Nanobody mutations against a Neorhizobium DUF982 protein

The target is a DUF982 domain-containing protein from Neorhizobium.

Target sequence: MFDPKRWRRPVVYEDENGLRRKVSSTEQASDILTSSWPVNSGEEFLRAHAIFLEVMSGSRPVAEARAAFLRAAEEADLDISGN

Starting nanobody, numbered sequentially along the chain: QVQLQESGGGLVQAGGSLRLSCAASEHTDRILIMGWFRQAPGKEREFVAAILLSLDSTYYADSVKGRFTISRDNAKRTQYLQMSSLKPEDTAVYYCAAGPGLSIFRKGDKKAYWGQGTQVTVSS

Folding the sequences together gives this model.
């Protein structure tokens, strides 16, 4: 059974177009970073991908993926207030 | 369209070594992660190893850590899985995968590329 590595607390943020988005899993976070992210580079962007892989492989706690996503969003100047 | 071709599978005795290769038909900047999965009869596909191309960093399932090494040769558009200290439990069809992110972990994801698989059989 495939495990998307769900987060206990979703992230809710405003994307670059002002739309509210909700992210509930590590797999979903990876999809967002690869398909609908305002940048395709940056230190936290790359670290997030690395951390997602470590979470999927079982070598990191799932909560670290949520934290990595937030740092990547902050780096991209997205509004993450309230998380 | 990127196509992945595996090679190097076969029959090997326990304790032996084998190197799998996976060649991509063309370059694309849409591939961020390359990796290997395996599936034994009657079991679910499981993650084996991956390499994050931008950082050249490698990741392994616990069951293969220390025995398998993933690497790549960018000039040849080829990734490798060096398997050592093989056990009968490693017997499976091995698939190489490539994609823009964790899409390689979802069976049938259209954003991921998959090879046809190569059989590895480890006899006792």

Every structure and effect on binding described here comes from a calculation rather than a measurement.

Round 1 tries Lys111→Arg in CDR3, and the predicted effect is negative. The lysine forms a salt bridge with target Asp31, whereas the arginine variant cannot be placed reliably on the target. Both are positive, so the size or shape of the charged group may matter. The starting design remains the incumbent, the best design so far and the base for the next round.

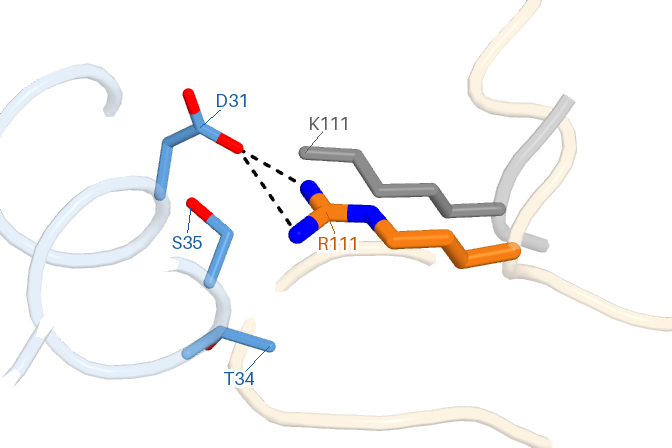
Lys111→Arg near target Asp31, Thr34 and Ser35, with the old side chain gray, the new one orange and target residues blue. In every panel, a dashed line is a polar contact in that particular model; the text follows the consensus of the predictions, so the two can differ.

In round 2, Pro100→Thr is predicted to bind far worse. This CDR3 proline rests against target Thr34, and with threonine the binding arrangement becomes uncertain. Proline restricts the backbone, so its ring may shape the loop as well as supply a contact.

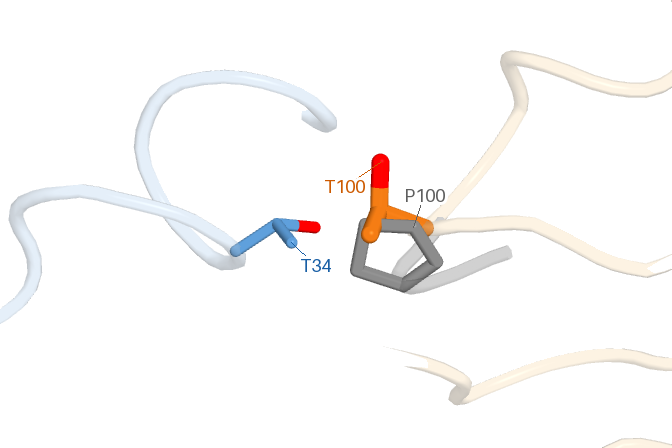
Pro100→Thr beside target Thr34.

Round 3 combines Leu32→Val + Leu102→Phe, which the calculation strongly disfavors. Leu32 in CDR1 touches target His49. Leu102 in CDR3 nestles among target Thr26, Glu27, Ser30, Phe52, Leu53 and Met56, and its backbone hydrogen-bonds to Ser30. A rigid ring may fit poorly among these helical residues, but the variant has no dependable model, and the shorter valine could also contribute.

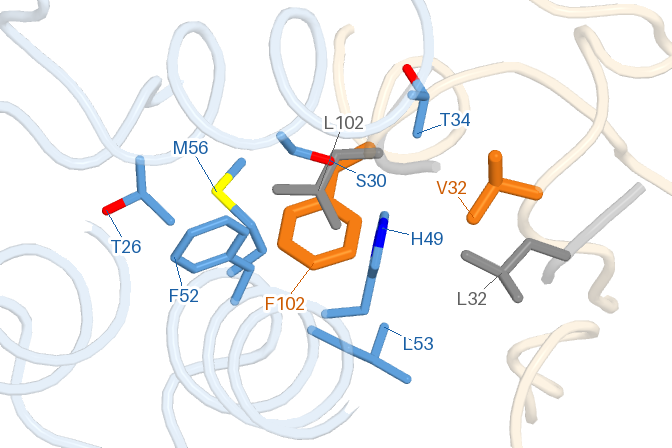
Leu32→Val + Leu102→Phe with target Ser30, His49, Phe52, Leu53 and Met56.

Round 4, Leu52→Ile + Phe105→Tyr, leaves predicted binding about the same. In CDR2, isoleucine keeps the leucine's contacts with target His49 and Ala50 and adds Leu53, which the binder's own Ala50 now also meets. In CDR3, Phe105 lies against target Phe2, Leu53 and Met56, while the more polar tyrosine retains only Met56. The gains and losses may cancel, and neither mutation is kept.

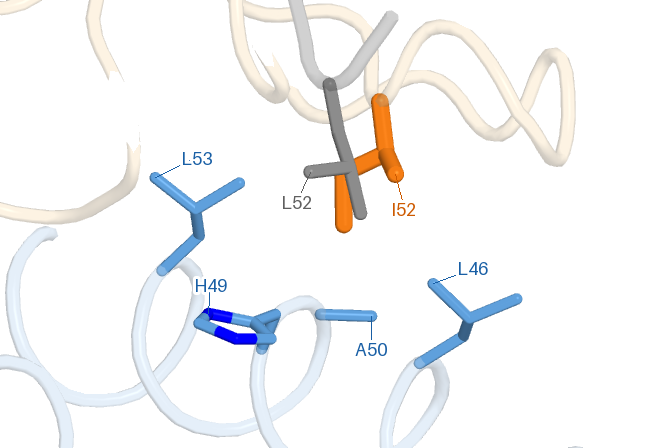
Leu52→Ile with target Leu46, His49, Ala50 and Leu53.

For round 5, Leu32→His + Leu52→Phe, the predicted effect is strongly negative. Both leucines touch target His49, and binder Leu52 also meets target Ala50. Placing two rings by the same stretch of helix might crowd it, or histidine may be too polar. With no trustworthy geometry for the variant, neither mutation can be singled out.

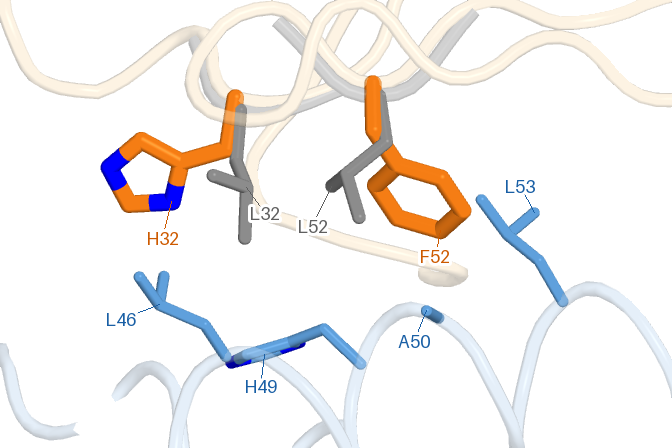
Leu32→His + Leu52→Phe, overlaid on the incumbent's pose, by target Leu46, His49, Ala50 and Leu53.

Round 6 makes Phe105→Leu alone, and the design is predicted to bind worse. Where the leucine would sit is unresolved. It is still hydrophobic, which suggests that the broad aromatic face of phenylalanine is what suits the nonpolar patch of target Phe2, Leu53 and Met56.

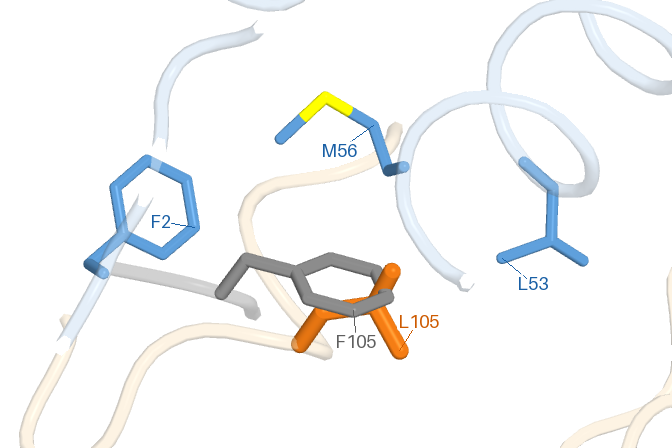
Phe105→Leu beside target Phe2, Leu53 and Met56.

Leu52→Lys + Gly101→Met, in round 7, is disfavored by the calculation. Lysine brings a charge to the spot where leucine covers target His49 and Ala50. Methionine adds a long side chain where the CDR3 glycine only grazes target Ser30 and Thr34. Either a partly buried charge or a crowded loop could be responsible, but the modelled complex is too uncertain to say.

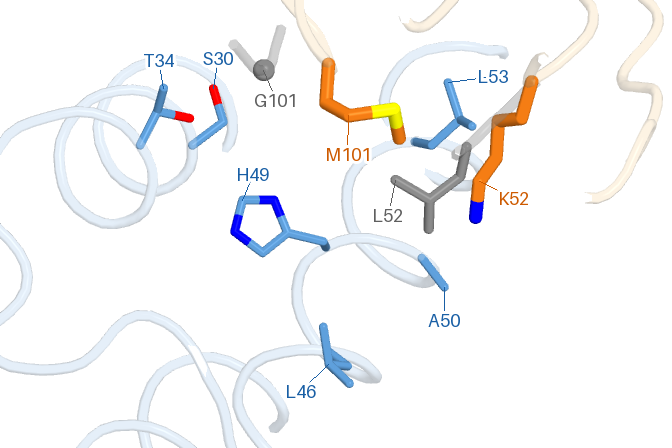
Leu52→Lys + Gly101→Met with target Ser30, Thr34, His49 and Ala50.

Round 8 tests Phe105→Tyr + Lys111→Tyr and is predicted to bind much worse. Tyrosine at 111 cannot replace the salt bridge to target Asp31, and no clear binding mode emerges. Since Tyr105 was part of a neutral pair in round 4, the lost charge is the likelier cause, although Ile52 may have masked a cost there.

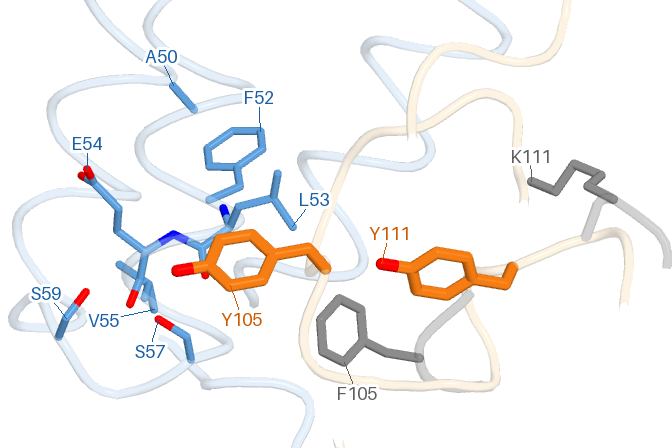
Phe105→Tyr + Lys111→Tyr, overlaid on the incumbent's pose, with target Phe52, Leu53, Glu54 and Ser57.

Round 9 introduces Ile33→Glu, with a large negative predicted effect. This CDR1 isoleucine sits against target Leu53, a hydrophobic residue also contacted by binder Tyr59, Leu102 and Phe105. The variant's placement is unreliable, but a carboxylate in that cluster would probably lose its surrounding water without gaining a charged partner.

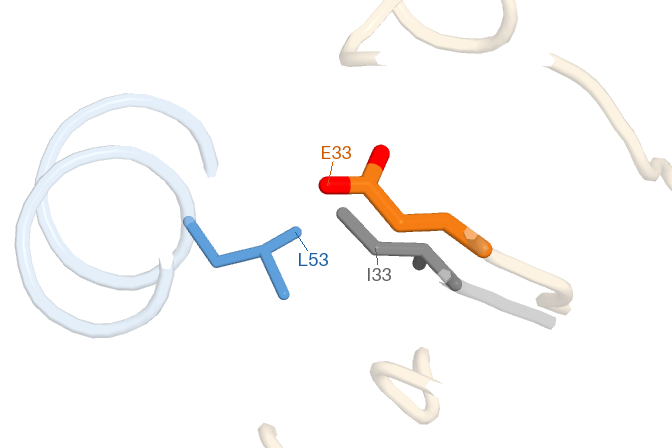
Ile33→Glu beside target Leu53.

In round 10, Ile33→Tyr + Phe105→Gln is heavily disfavored. Both original side chains help cover target Leu53, and the calculation finds no convincing fit once they are replaced. Tyrosine may be too bulky at 33, while glutamine gives up the ring that also meets target Phe2 and Met56. Their separate costs are unknown.

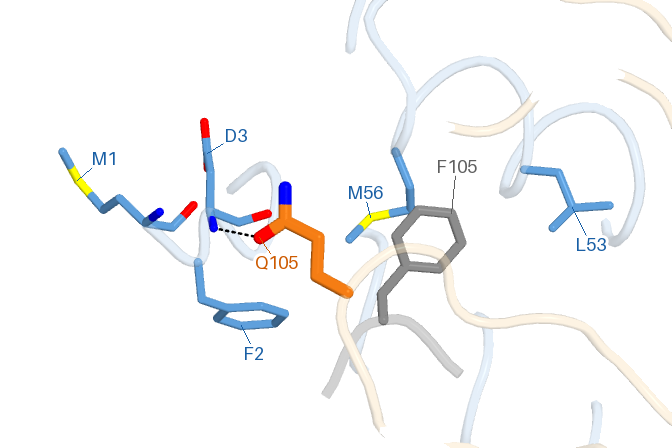
Phe105→Gln with target Phe2, Leu53 and Met56.

Round 11 brings Pro100→His + Gly101→Leu, and predicted binding is far worse. The original proline and glycine run past target Thr34, with the glycine also brushing Ser30. The variant has no well-defined position on the target. Together with rounds 2 and 7, this suggests that CDR3 needs the compact shape and distinctive backbone preferences of this pair.

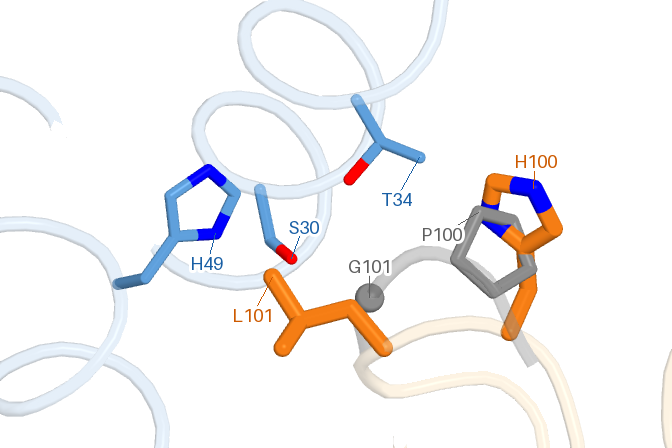
Pro100→His + Gly101→Leu near target Ser30, Thr34 and His49.

Round 12 tries Ser103→Ala + Lys107→Pro, and the predicted effect is positive. Neither original CDR3 residue touches the target consistently. Ala103 does not either, and Pro107 only brushes target Phe2, so contacts explain little of the gain. Proline might steady the loop beside the salt-bridging binder Arg106, but the mutations are not tested separately. Both go forward in the new incumbent.

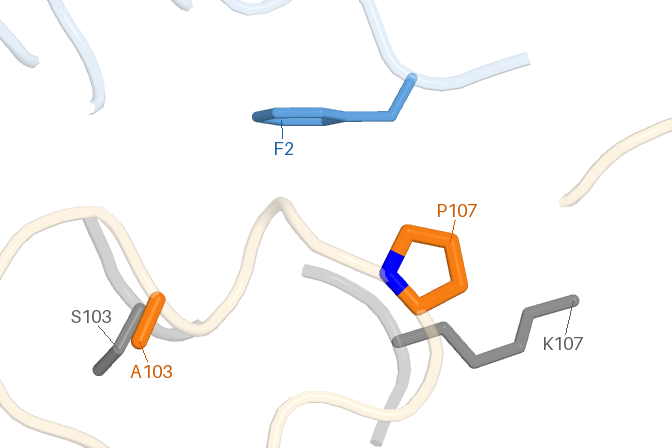
Ser103→Ala + Lys107→Pro with target Phe2.

With Ile33→Asp in round 13, the design is predicted to bind far worse than the new incumbent. An acid again replaces the hydrophobic partner of target Leu53, and again the complex cannot be modelled with confidence. Aspartate and glutamate differ in length yet fare alike, which points to charge as the problem.

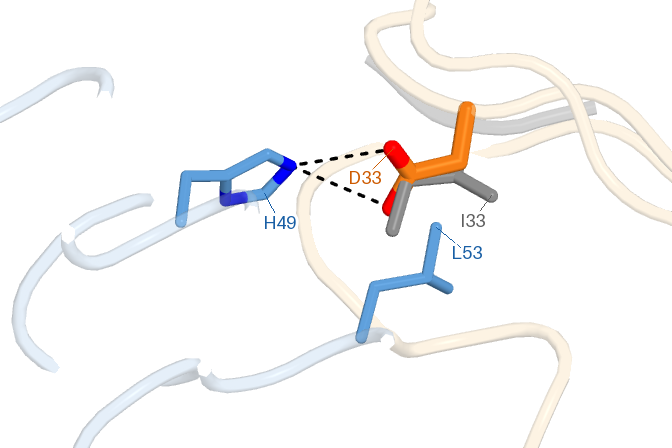
Ile33→Asp near target His49 and Leu53.

Round 14, Leu52→Tyr + Leu102→Gln, is strongly disfavored. In the incumbent, binder Leu52 meets target His49, Ala50 and Leu53, while Leu102 occupies the site lined by target Phe52, Leu53 and Met56. Glutamine is close to leucine in size, but its polar amide probably suits that lining poorly. The new contacts are uncertain, and the tyrosine may share the blame.

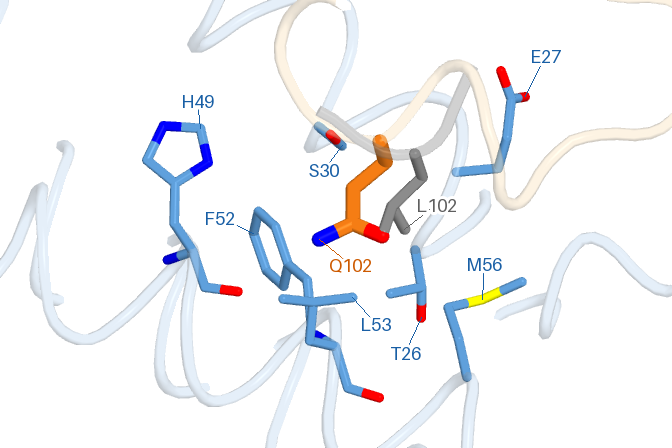
Leu102→Gln, overlaid on the incumbent's pose, among target Thr26, Ser30, Phe52, Leu53 and Met56.

Round 15 pairs Leu52→Val + Arg106→Leu, and the predicted effect is sharply negative. Arg106 in CDR3 lies against target Phe2 and forms salt bridges with Glu27 and Asp31, which are a helical turn apart. Leucine cannot pair with either acid, and valine shortens the reach of position 52. Losing the charge is a plausible cause, though the pair yields no reliable structure to check.

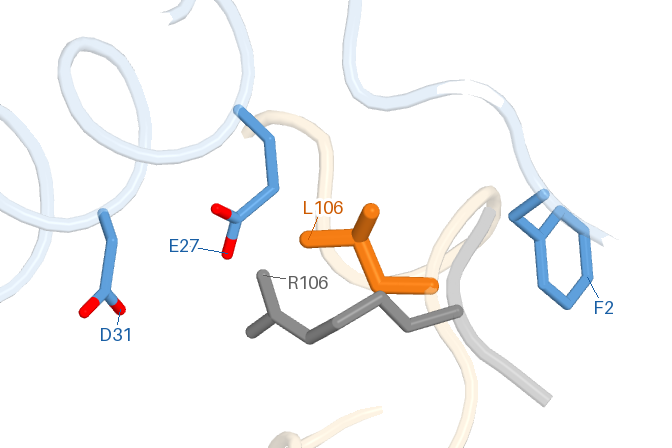
Arg106→Leu with target Phe2, Glu27 and Asp31.

In round 16, Leu52→Phe + Leu55→Phe is predicted to bind much worse. These CDR2 leucines lie along one target helix, Leu55 on Leu46 and Leu52 on His49, Ala50 and Leu53. How the variant would sit is unclear. Two neighboring rings may compete for room, or position 55 may simply not accept one.

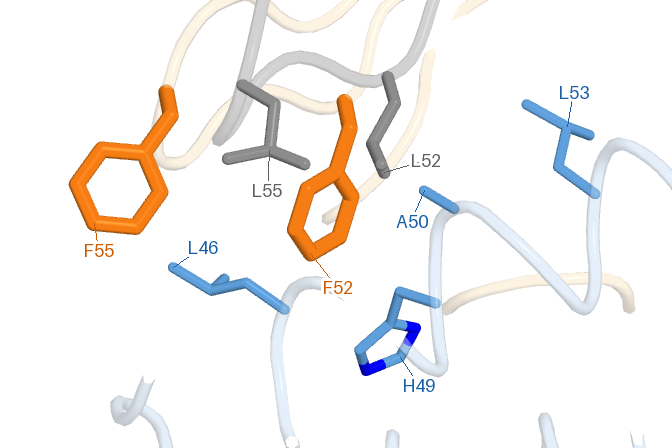
Leu52→Phe + Leu55→Phe by target Leu46, His49, Ala50 and Leu53.

Round 17 makes Ser54→Ala, which the calculation favors. This CDR2 position only skims target Leu46 before and after, so no new contact accounts for the result. Dropping a hydroxyl beside a hydrophobic patch may help, or alanine may better suit the loop's conformation. Ala54 joins Ala103 and Pro107 in the incumbent.

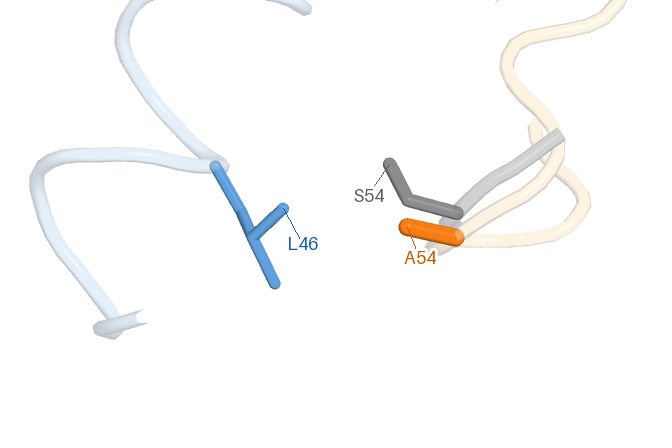
Ser54→Ala beside target Leu46.

For Leu102→Tyr in round 18, the predicted effect is strongly negative. The backbone hydrogen bond to target Ser30 and the contact with Met56 survive, but packing against Thr26, Ser30, Phe52 and Leu53 is lost. Tyrosine instead meets target Phe2 and Glu27 and hydrogen-bonds to the backbone of Asp3, while binder Phe105 picks up target Ser57. The ring appears to turn out of the leucine's site, and its new contacts seem a poor substitute for filling that site.

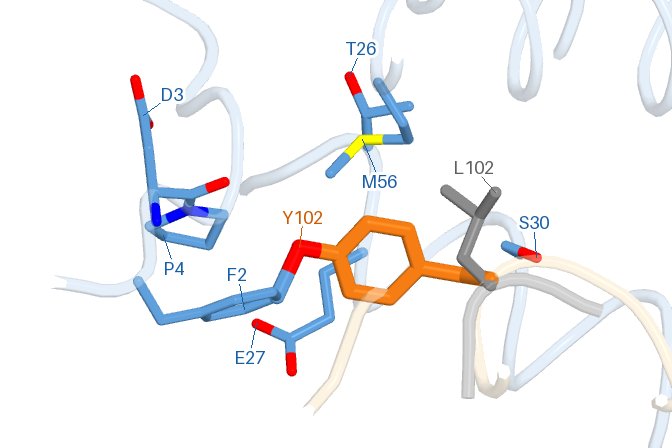
Leu102→Tyr with target Phe2, Asp3, Glu27, Ser30 and Met56.

Round 19 combines Ile33→Val + Leu52→Phe, and the design is predicted to bind better. The smaller valine still touches target Leu53. Binder Leu52 contacts target His49 and Ala50 in the incumbent, and phenylalanine extends that to Leu46 and Leu53. Elsewhere, binder Pro107 settles against target Phe2, and binder Leu32 loses its contact with target His49. The same phenylalanine belonged to strongly disfavored pairs in rounds 5 and 16, so its partner seems to matter. Valine may make room for the ring, although neither mutation is tested alone. Both are kept.

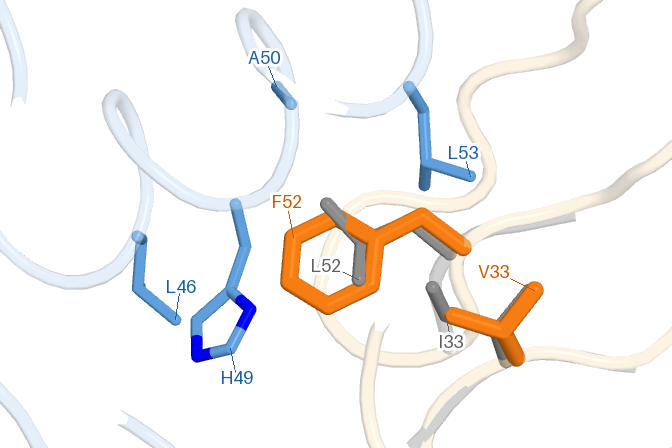
Ile33→Val + Leu52→Phe with target Leu46, His49, Ala50 and Leu53.

The best design overall carries Ile33→Val + Leu52→Phe + Ser54→Ala + Ser103→Ala + Lys107→Pro. It is predicted to bind far better than the start, and its interface is modelled with confidence.

Final sequence: QVQLQESGGGLVQAGGSLRLSCAASEHTDRILVMGWFRQAPGKEREFVAAIFLALDSTYYADSVKGRFTISRDNAKRTQYLQMSSLKPEDTAVYYCAAGPGLAIFRPGDKKAYWGQGTQVTVSS

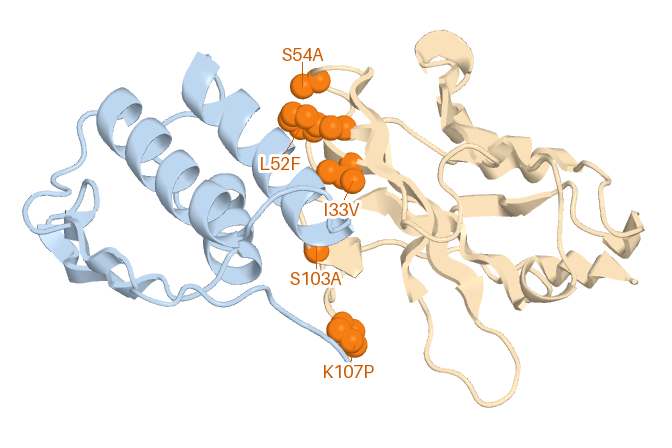
The final complex, with the target pale blue, the binder pale orange and side chains that differ from the start as orange spheres.

Against this target, the predictions favor close hydrophobic cover of the helical face around Leu53. Binder Val33, Phe52, Tyr59, Leu102 and Phe105 converge on that residue, and binder Leu55 extends the cover to target Leu46. Leucine is preferred at 102, where it combines nonpolar packing with a backbone hydrogen bond to target Ser30, and nothing tried improves on phenylalanine at 105. Position 33 suits a branched aliphatic side chain, and a ring at 52 is favored only in the pairing with Val33.

The predictions also favor positive charge opposite target Glu27 and Asp31, supplied by binder Arg106 and Lys111, with lysine preferred to arginine at 111. Binder Pro100 and Gly101 are best retained, along with Ala54 and the Ala103 and Pro107 pair. Framework Glu44 hydrogen-bonds to the backbone of target Met1, framework Phe47 rests on target Ser57, and binder Asp109 sits near the like-charged target Glu27, but these positions are untested.

The changes to avoid, by these predictions, are acids at 33, tyrosine at 102, leucine at 105 and threonine at 100. The paired mutations argue more tentatively against other rings or polar groups at 102, bulk at 101, and removing either positive charge at 106 or 111.